Researcher: The target is a 1-phosphofructokinase from Bacillota: MIYSVTLNPSIDYVIELPELELGAVNRLTHAVKLPGGKGINVSRILQTLGLPTTAWGFLGGFTGTFIQDRLDAIDMPCDFTKTAGDTRINVKLKAASETELNASGPTIDAAEIAALQKQIRQT

The starting design is a 66-residue minibinder: MSEEPYYKKRNEDGKRYWRIYKDEDGDSLVPIFDSKTKDKEDVEIIKKIYEEFPNKNIFIIDDDEN

In silico complex, binder last:
């Protein structure tokens, strides 16, 4: 079995406009929310290749539920550790150039870390 | 991690690389990879490891804060 363990997943908020005007109200021409995290992305690609994979890691709050629902919709086997802190949102701004605004993510407490470590040890 | 890595590949910047260790029981492989490598290239490496060790559990740790 191939397990991905994504320690700091994100919602990737991918937004587009022709030119960004700092200090002004801007109108987006396109916006989409996607599950983010390299571990999650690797499991998604493995699944398309027909390889056995399961996604683990930390998810929390309504943003974490969004990611879980998207993974369930593609029948991704997963067993995330729930966290008290909300899963971060990262912004990927596509304008005249591409800019990324990445959040730090939630604090993960000792009990949450221990739960994931136990899951790995018992598998 | 006290032993020589079983498999080693440099990332695109040449400063970091994947390390794969056989666990003490030989039952699990734990690759560590950098978010700066392309997902498709990383999957190709994982596929080769899976084909070589189909009865092992493979843990892909994504600890990138970026």
């Amino acid at each position: 079995m191939i397990y991905s363990v994504t320690l700091n997943p994100s919602i990737d908020y991918v937004i587009e406009l022709p030119e960004l005007e700092l200090g002004a109200v801007n109108r987006l021409t396109h916006a989409v929310k996607l599950p983010g995290g390299k571990g999650i992305n690797v499991s998604r690609i493995l699944q398309t290749l027909g390889l056995p994979t399961t996604a683990w890691g930390f998810l929390g709050g309504f943003t974490g539920t969004f990611i879980q629902d998207r993974l369930d919709a593609i029948d991704m086997p997963c067993d995330f550790t729930k966290t008290a802190g909300d899963t971060r949102i990262n912004v990927k701004l596509k304008a005249a150039s591409e800019t990324e605004l990445n959040a730090s993510g939630p604090t993960i407490d000792a009990a949450e870390i221990a739960a994931l470590q136990k899951q790995i040890r018992q598998t | 991690m006290s032993e020589e890595p079983y498999y080693k590949k440099r990332n695109e910047d040449g400063k970091r690389y994947w390390r794969i260790y056989k666990d003490e029981d030989g039952d699990s492989l734990v690759p560590i990879f950098d978010s700066k490598t392309k997902d498709k290239e990383d999957v190709e490496i994982i596929k080769k490891i899976y084909e070589e060790f189909p009865n092992k559990n493979i843990f892909i740790i994504d600890d990138d804060e970026n």

How does it sit?

Modeller: All structures and outcomes here are computed, with no experimental confirmation. The binder's fourth strand pairs with the target's first, Ile58, Ile60 and Asp62 making backbone hydrogen bonds along target Met1 to Leu7. The binder's helix lies against the target helix running from Lys38 to Leu46.

Researcher: Binder Asp39 forms a salt bridge with target Lys38, and binder Lys56 grazes target Met1. Is D39A/K56R likely to make the binder stickier?

Modeller: No, likely unchanged, so the baseline stays. Ala39 packs against target Asn41 and Val42, while Arg56 remains peripheral. The salt bridge seems dispensable, perhaps offset by the new packing.

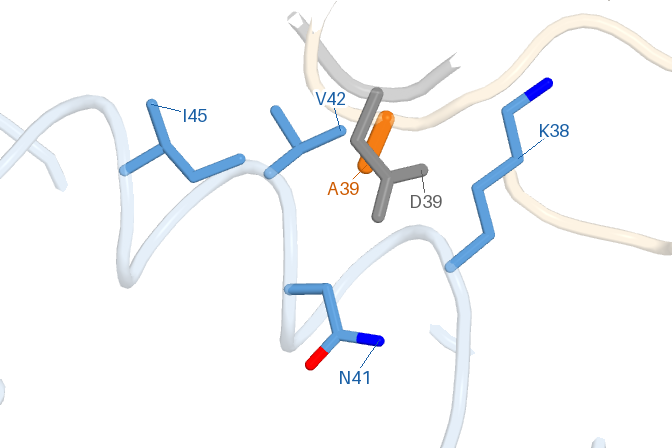
D39A near target Lys38, Asn41, Val42 and Ile45, with the old side chain gray, the new one orange and target residues blue. Only one of the repeated predictions is pictured each time, with dashes for its possible hydrogen bonds; some don't hold up in repeat predictions, and the text doesn't count them.

Researcher: Binder Lys47 rests on target Leu51, and Ile58, in the paired strand, on target Ile2. With K47L/I58K, would the complex be more or less stable?

Modeller: Far less stable, by prediction, with no reliable placement of the binder. A charge beside Ile2 could be costly, but either swap may be responsible.

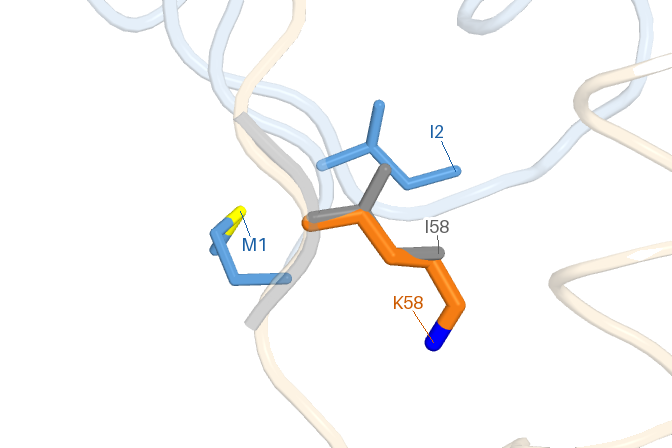
I58K beside target Met1 and Ile2.

Researcher: Binder Ser28, in the third strand, has no consistent contact, while Ile60 leans on target Ile2. Does S28K/I60F improve binding over the baseline?

Modeller: Yes, predicted binding improves, and this mutant becomes the baseline. Lys28 hydrogen-bonds to the backbone of target Thr123. Phe60 keeps the strand pairing and packs on target Lys38, Gly39 and Val42. The ring plausibly fills space against that helix, though the credit cannot be divided.

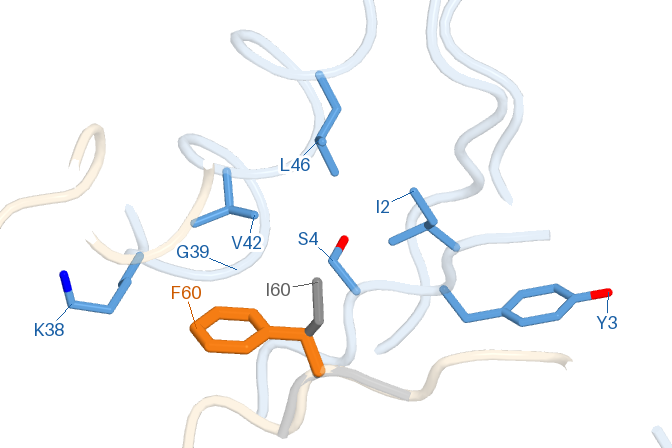
I60F among target Ile2, Tyr3, Lys38, Gly39 and Val42.

Researcher: Binder Asp42 forms a salt bridge with target Lys38, Lys56 skims target Met1, and Ile58 contacts target Ile2. Is D42I/K56L/I58W likely to be stickier?

Modeller: No, likely less sticky. Ile42 packs on target Lys38 and Val42, and Leu56 adds a backbone bond to Met1, but Trp58 loses the Ile2 contact. Tryptophan may be too bulky there.

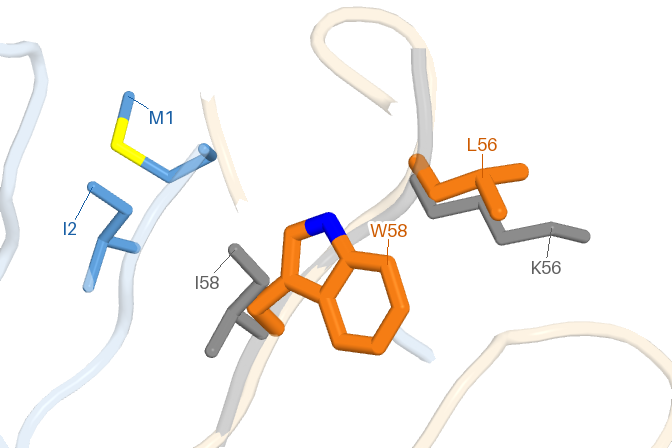
I58W and K56L beside target Met1 and Ile2.

Researcher: Binder Lys47 touches target Leu51, Asn57 lies on target Tyr3, and Asp64, in the tail, brushes target Asn8 and Arg88. What would K47H/N57F/D64E do to stability?

Modeller: The modelled complex is much less stable and has no dependable pose to explain why. Both mutants replacing Lys47 have now lost their pose, though each carries other swaps.

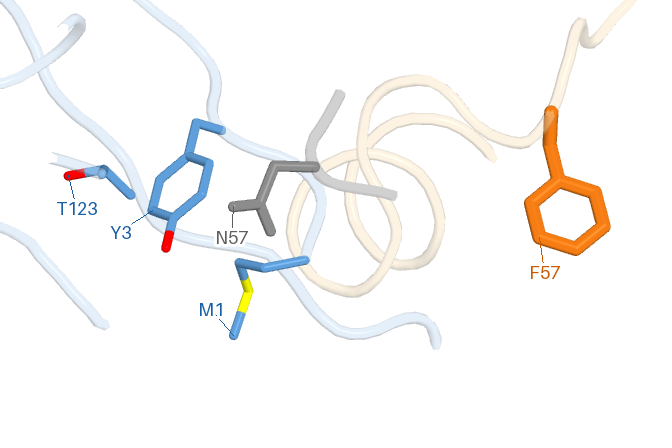
N57F laid onto the earlier design's pose, near target Met1, Tyr3 and Thr123.

Researcher: Binder Asp62 hydrogen-bonds to the backbone of target Val5, Leu7, Lys38 and Gly39, while Lys56 hardly reaches target Met1. Does K56W/D62E bind better?

Modeller: No, predicted binding declines. Trp56 stays marginal, and Glu62 loses those hydrogen bonds. Aspartate's short carboxylate probably suits the exposed backbone NH groups at the start of the target helix, where an extra methylene spoils the fit.

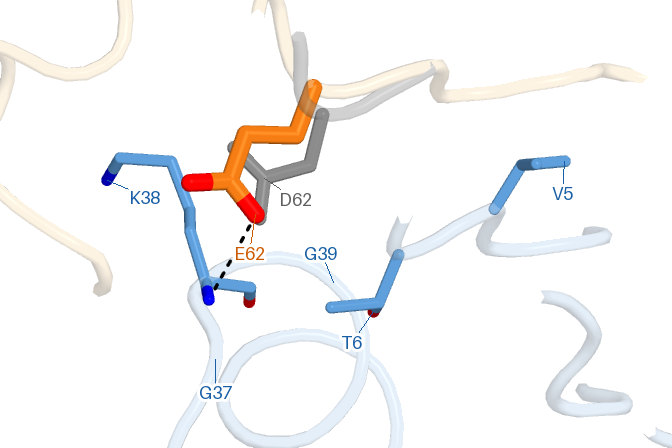
D62E near target Val5, Thr6, Lys38 and Gly39.

Researcher: In the binder's helix, Asp39 and Asp42 both pair with target Lys38, Asp39 also bonds to target Asn41, and Ile46 contacts target Ile2 and Leu46. Is D39P/D42S/I46L likely to be stickier?

Modeller: Yes, likely stickier, making it the baseline. Pro39 packs on Lys38 and Asn41, while Ser42 and the binder's Leu46 touch only lightly. Lys28 gains a bond to target Arg121's backbone. Proline may steady the start of the binder's helix, but no swap is isolated. Evidently neither salt bridge is essential.

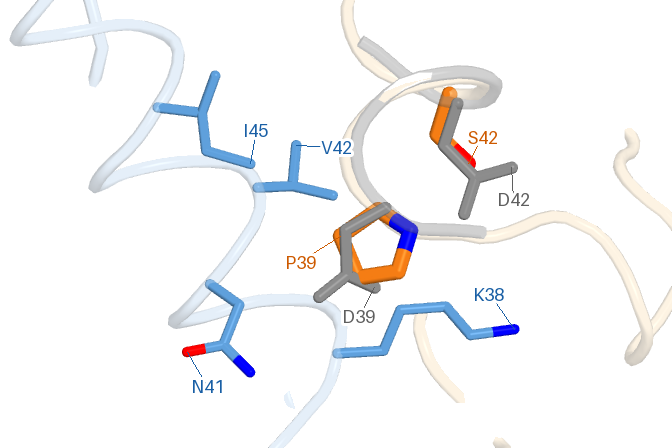
D39P and D42S facing target Lys38, Asn41, Val42 and Ile45.

Researcher: Binder Val30 has no regular contact, Ile58 meets target Ile2, Phe59 covers target Tyr3, Trp56, Ile120 and Thr123, and Glu65 grazes target Asn8 and Arg88. Would V30F/I58L/F59I/E65N make the complex more or less stable?

Modeller: More stable, by prediction, so all four swaps enter the baseline. Phe30 reaches Ile120, Leu58 retains Ile2, Ile59 keeps only Tyr3, and Asn65 hydrogen-bonds to Asn8. Binder Ile61 also gains target Leu7. Shrinking position 59 may make room for the ring on the neighbouring strand.

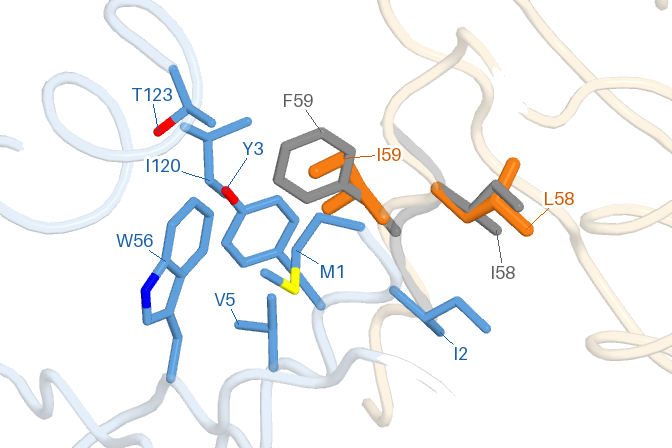
F59I and I58L near target Ile2, Tyr3, Trp56, Ile120 and Thr123.

Researcher: Binder Leu58 sits on target Ile2, Asp62 bonds to target Lys38 and Gly39, and Asn66 makes a backbone bond with target Arg88. Does L58K/D62N/N66Y improve binding?

Modeller: No, it is predicted to weaken. Lys58 still packs on Ile2, so lysine can fit there, and Tyr66 bonds to Arg88. Asn62 keeps the strand pairing but loses both bonds to the helix, suggesting that aspartate's charge matters as well as its length.

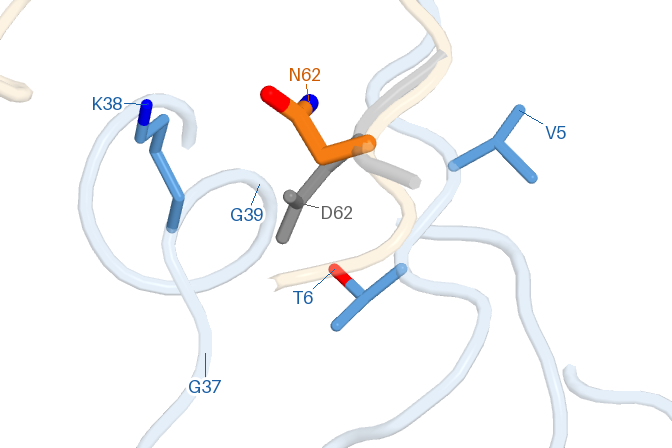
D62N near target Val5, Thr6, Lys38 and Gly39.

Researcher: Binder Leu58 contacts target Ile2, Ile59 target Tyr3, Phe60 target Lys38 and Val42, and Asn66 target Arg88. Is L58H/I59W/F60L/N66H likely to be stickier?

Modeller: No, likely far less sticky. Both histidines preserve the old contacts, and Trp59 adds target Trp56, Ile120 and Thr123. However, Leu60 loses Lys38, and binder Lys28 loses its bond to target Arg121. Trp59 may crowd Phe30 while Leu60 underfills its site.

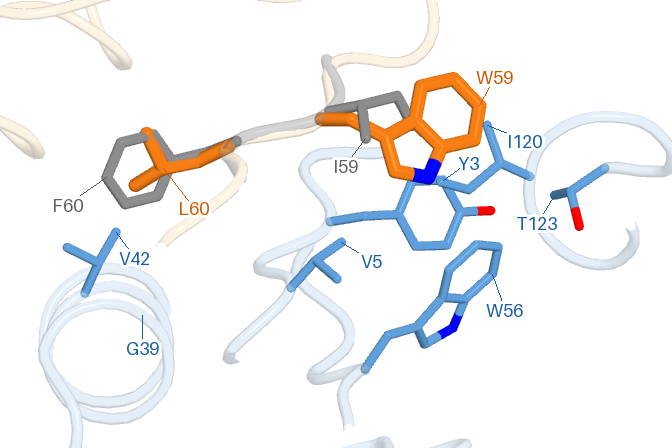
F60L and I59W near target Tyr3, Val42, Trp56, Ile120 and Thr123.

Researcher: Binder Thr37, in a loop, has a backbone bond with target Lys38, and Lys40 brushes target Ile45. How stable would the complex be with T37A/K40E?

Modeller: About equally stable in the prediction, so the baseline holds. Ala37 keeps the bond, which needs no particular side chain, and Glu40 rests on Ile45 without evident benefit.

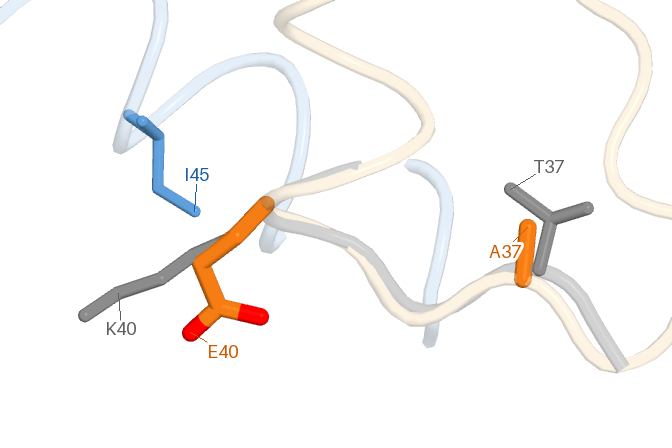
T37A and K40E with target Ile45.

Researcher: Binder Leu46 lightly touches target Ile2 and Val42, and Phe60 packs on target Lys38 and Val42. Does L46R/F60H bind better?

Modeller: No, predicted binding falls sharply, leaving no trustworthy pose. Both swaps put polar groups into a largely hydrophobic area, which probably hurts the interface or the binder's own fold.

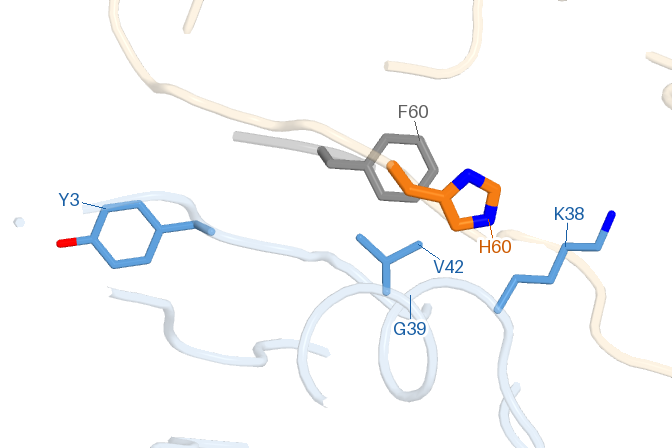
F60H near target Tyr3, Lys38, Gly39 and Val42.

Researcher: Binder Lys28 bonds to target Arg121 and Thr123, Pro39 touches target Asn41, Val43 meets target Val42, Ile45 and Leu46, and Asp62 caps the target helix. Is K28E/P39Y/V43N/D62M likely to be stickier?

Modeller: No, likely much less sticky, and the binder finds no convincing position. Methionine cannot replace aspartate's hydrogen bonding, which fits the other losses at 62, but the charge reversal at 28 or polarity at 43 could also contribute.

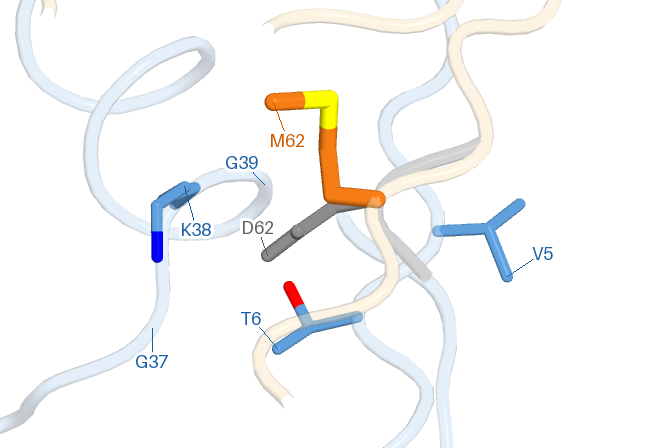
D62M near target Val5, Thr6, Lys38 and Gly39.

Researcher: Binder Lys28 holds target Arg121 and Thr123, Tyr50 covers target Ile2, Leu51 and Pro52, Lys56 grazes target Met1, and Asn57 touches target Tyr3. Would K28S/Y50F/K56L/N57H raise or lower stability?

Modeller: Predicted stability drops a long way. Phe50 and Leu56 behave like their predecessors, and His57 adds Thr123, but Ser28 has no lasting contact. Losing lysine's reach is a plausible cause, though other contacts shift too.

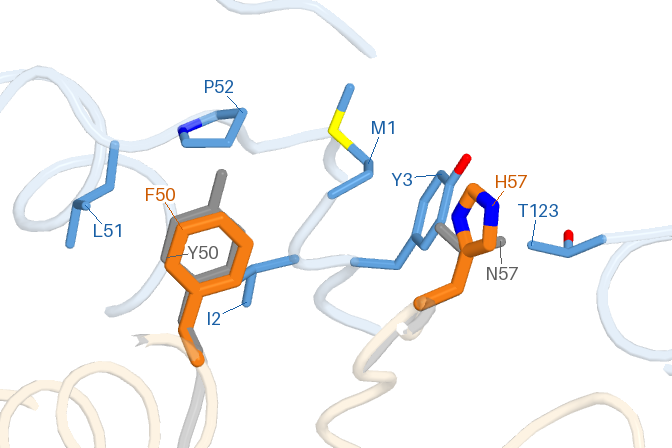
Y50F and N57H near target Ile2, Tyr3, Leu51, Pro52 and Thr123.

Researcher: Binder Ser42 skims target Lys38 and Val42, Val43 packs against the same helix, and Lys47 lies on target Leu51. Does S42M/V43A/K47Q improve binding?

Modeller: No, predicted binding is on a par, and the baseline stays. Met42 packs on Lys38 and Val42, perhaps compensating as Ala43 loses Val42. Gln47 keeps Leu51, so a positive charge seems unnecessary there.

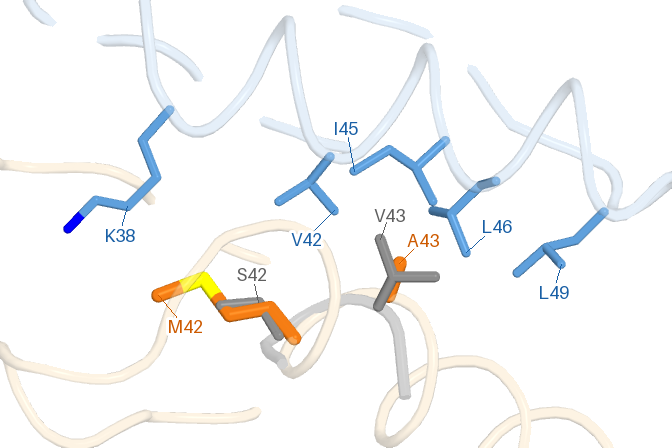
V43A and S42M facing target Lys38, Val42, Ile45 and Leu46.

Researcher: Binder Asp34, in a loop, has no steady partner, and Leu58 contacts target Ile2. Is D34S/L58I likely to be stickier?

Modeller: No, likely unchanged. Ser34 just brushes target Lys38, and Ile58 reproduces leucine's contacts. This suggests I58L contributes little to the earlier gain.

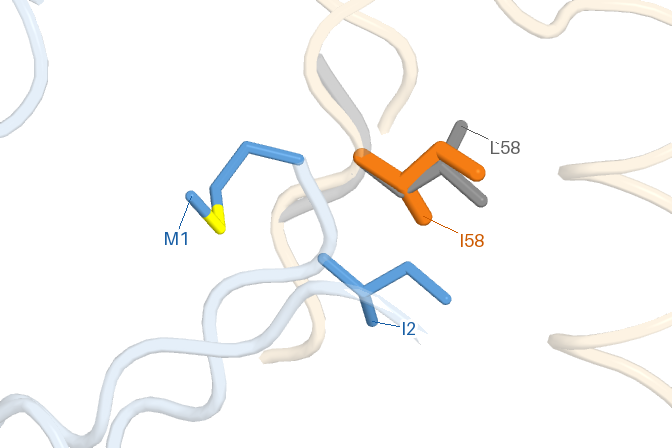
L58I beside target Met1 and Ile2.

Researcher: Binder Ser42 is in slight contact with target Lys38 and Val42, while Tyr50 spans target Ile2, Leu51 and Pro52. Would S42L/Y50E give a more or less stable complex?

Modeller: About equally stable, as modelled. Glu50 gives up Leu51 and Pro52 but bonds to target Met1's backbone. Leu42 packs on Lys38 and Val42, and binder Asp64 gains a salt bridge to Lys38. Gains and losses may cancel.

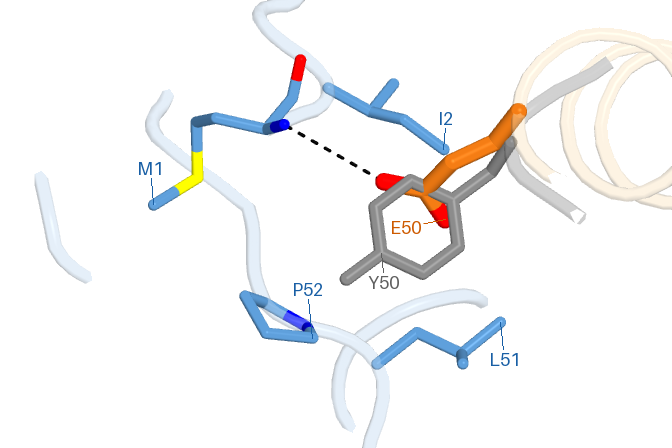
Y50E near target Met1, Ile2, Leu51 and Pro52.

Researcher: Binder Ser35 has a backbone bond with target Lys38, Asn57 rests on target Tyr3, and Asp63 grazes target Leu7. Does S35E/N57F/D63Y bind better?

Modeller: No, predicted binding is comparable. Glu35 and Phe57 keep the old contacts, and Tyr63 packs on Leu7. Since Phe57 fits here, it seems unlikely to explain the K47H/N57F/D64E result alone.

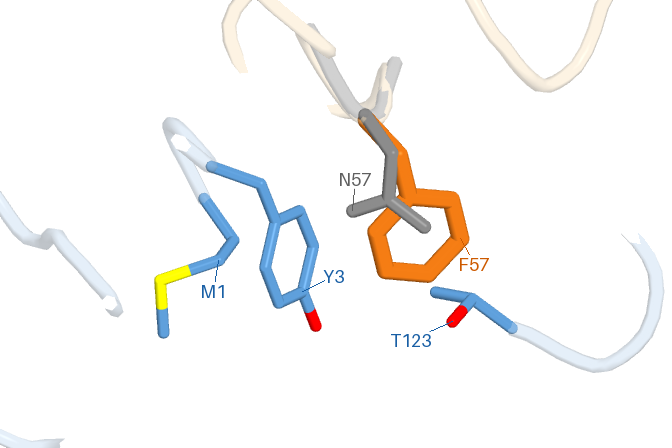
N57F near target Met1, Tyr3 and Thr123.

Researcher: Which design is best overall?

Modeller: The baseline carrying S28K/V30F/D39P/D42S/I46L/I58L/F59I/I60F/E65N, predicted to bind far better than the start, with a confidently modelled interface: MSEEPYYKKRNEDGKRYWRIYKDEDGDKLFPIFDSKTKPKESVEILKKIYEEFPNKNLIFIDDDNN

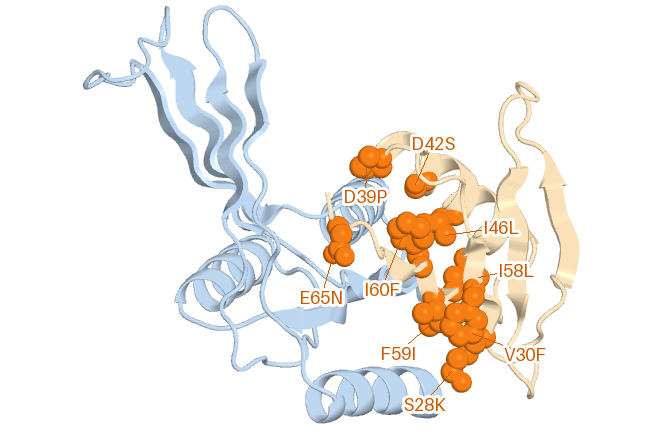
The whole final complex, with the target pale blue, the binder pale orange and side chains that differ from the start as orange spheres.

Researcher: What does this target want from a binder?

Modeller: The predictions favor a strand paired with target Met1 to Leu7 through binder positions 58, 60 and 62. They favor leucine or isoleucine at 58 against target Ile2, phenylalanine at 60 against target Lys38 and Val42, and aspartate at 62 to cap that helix. Alongside, they favor Lys28 reaching the backbone of target Arg121 and Thr123, and Phe30 on target Ile120 with a compact Ile59 nearby.

The binder's helix does best with nonpolar residues at 43 and 46 and lysine or glutamine at 47, while extra packing at the edges or salt bridges to target Lys38 bring no clear gain. Because the swaps come in groups, individual assignments remain inferences, but the predictions argue against replacing Asp62 or Lys28, putting tryptophan at 58 or 59, and making 46 and 60 polar.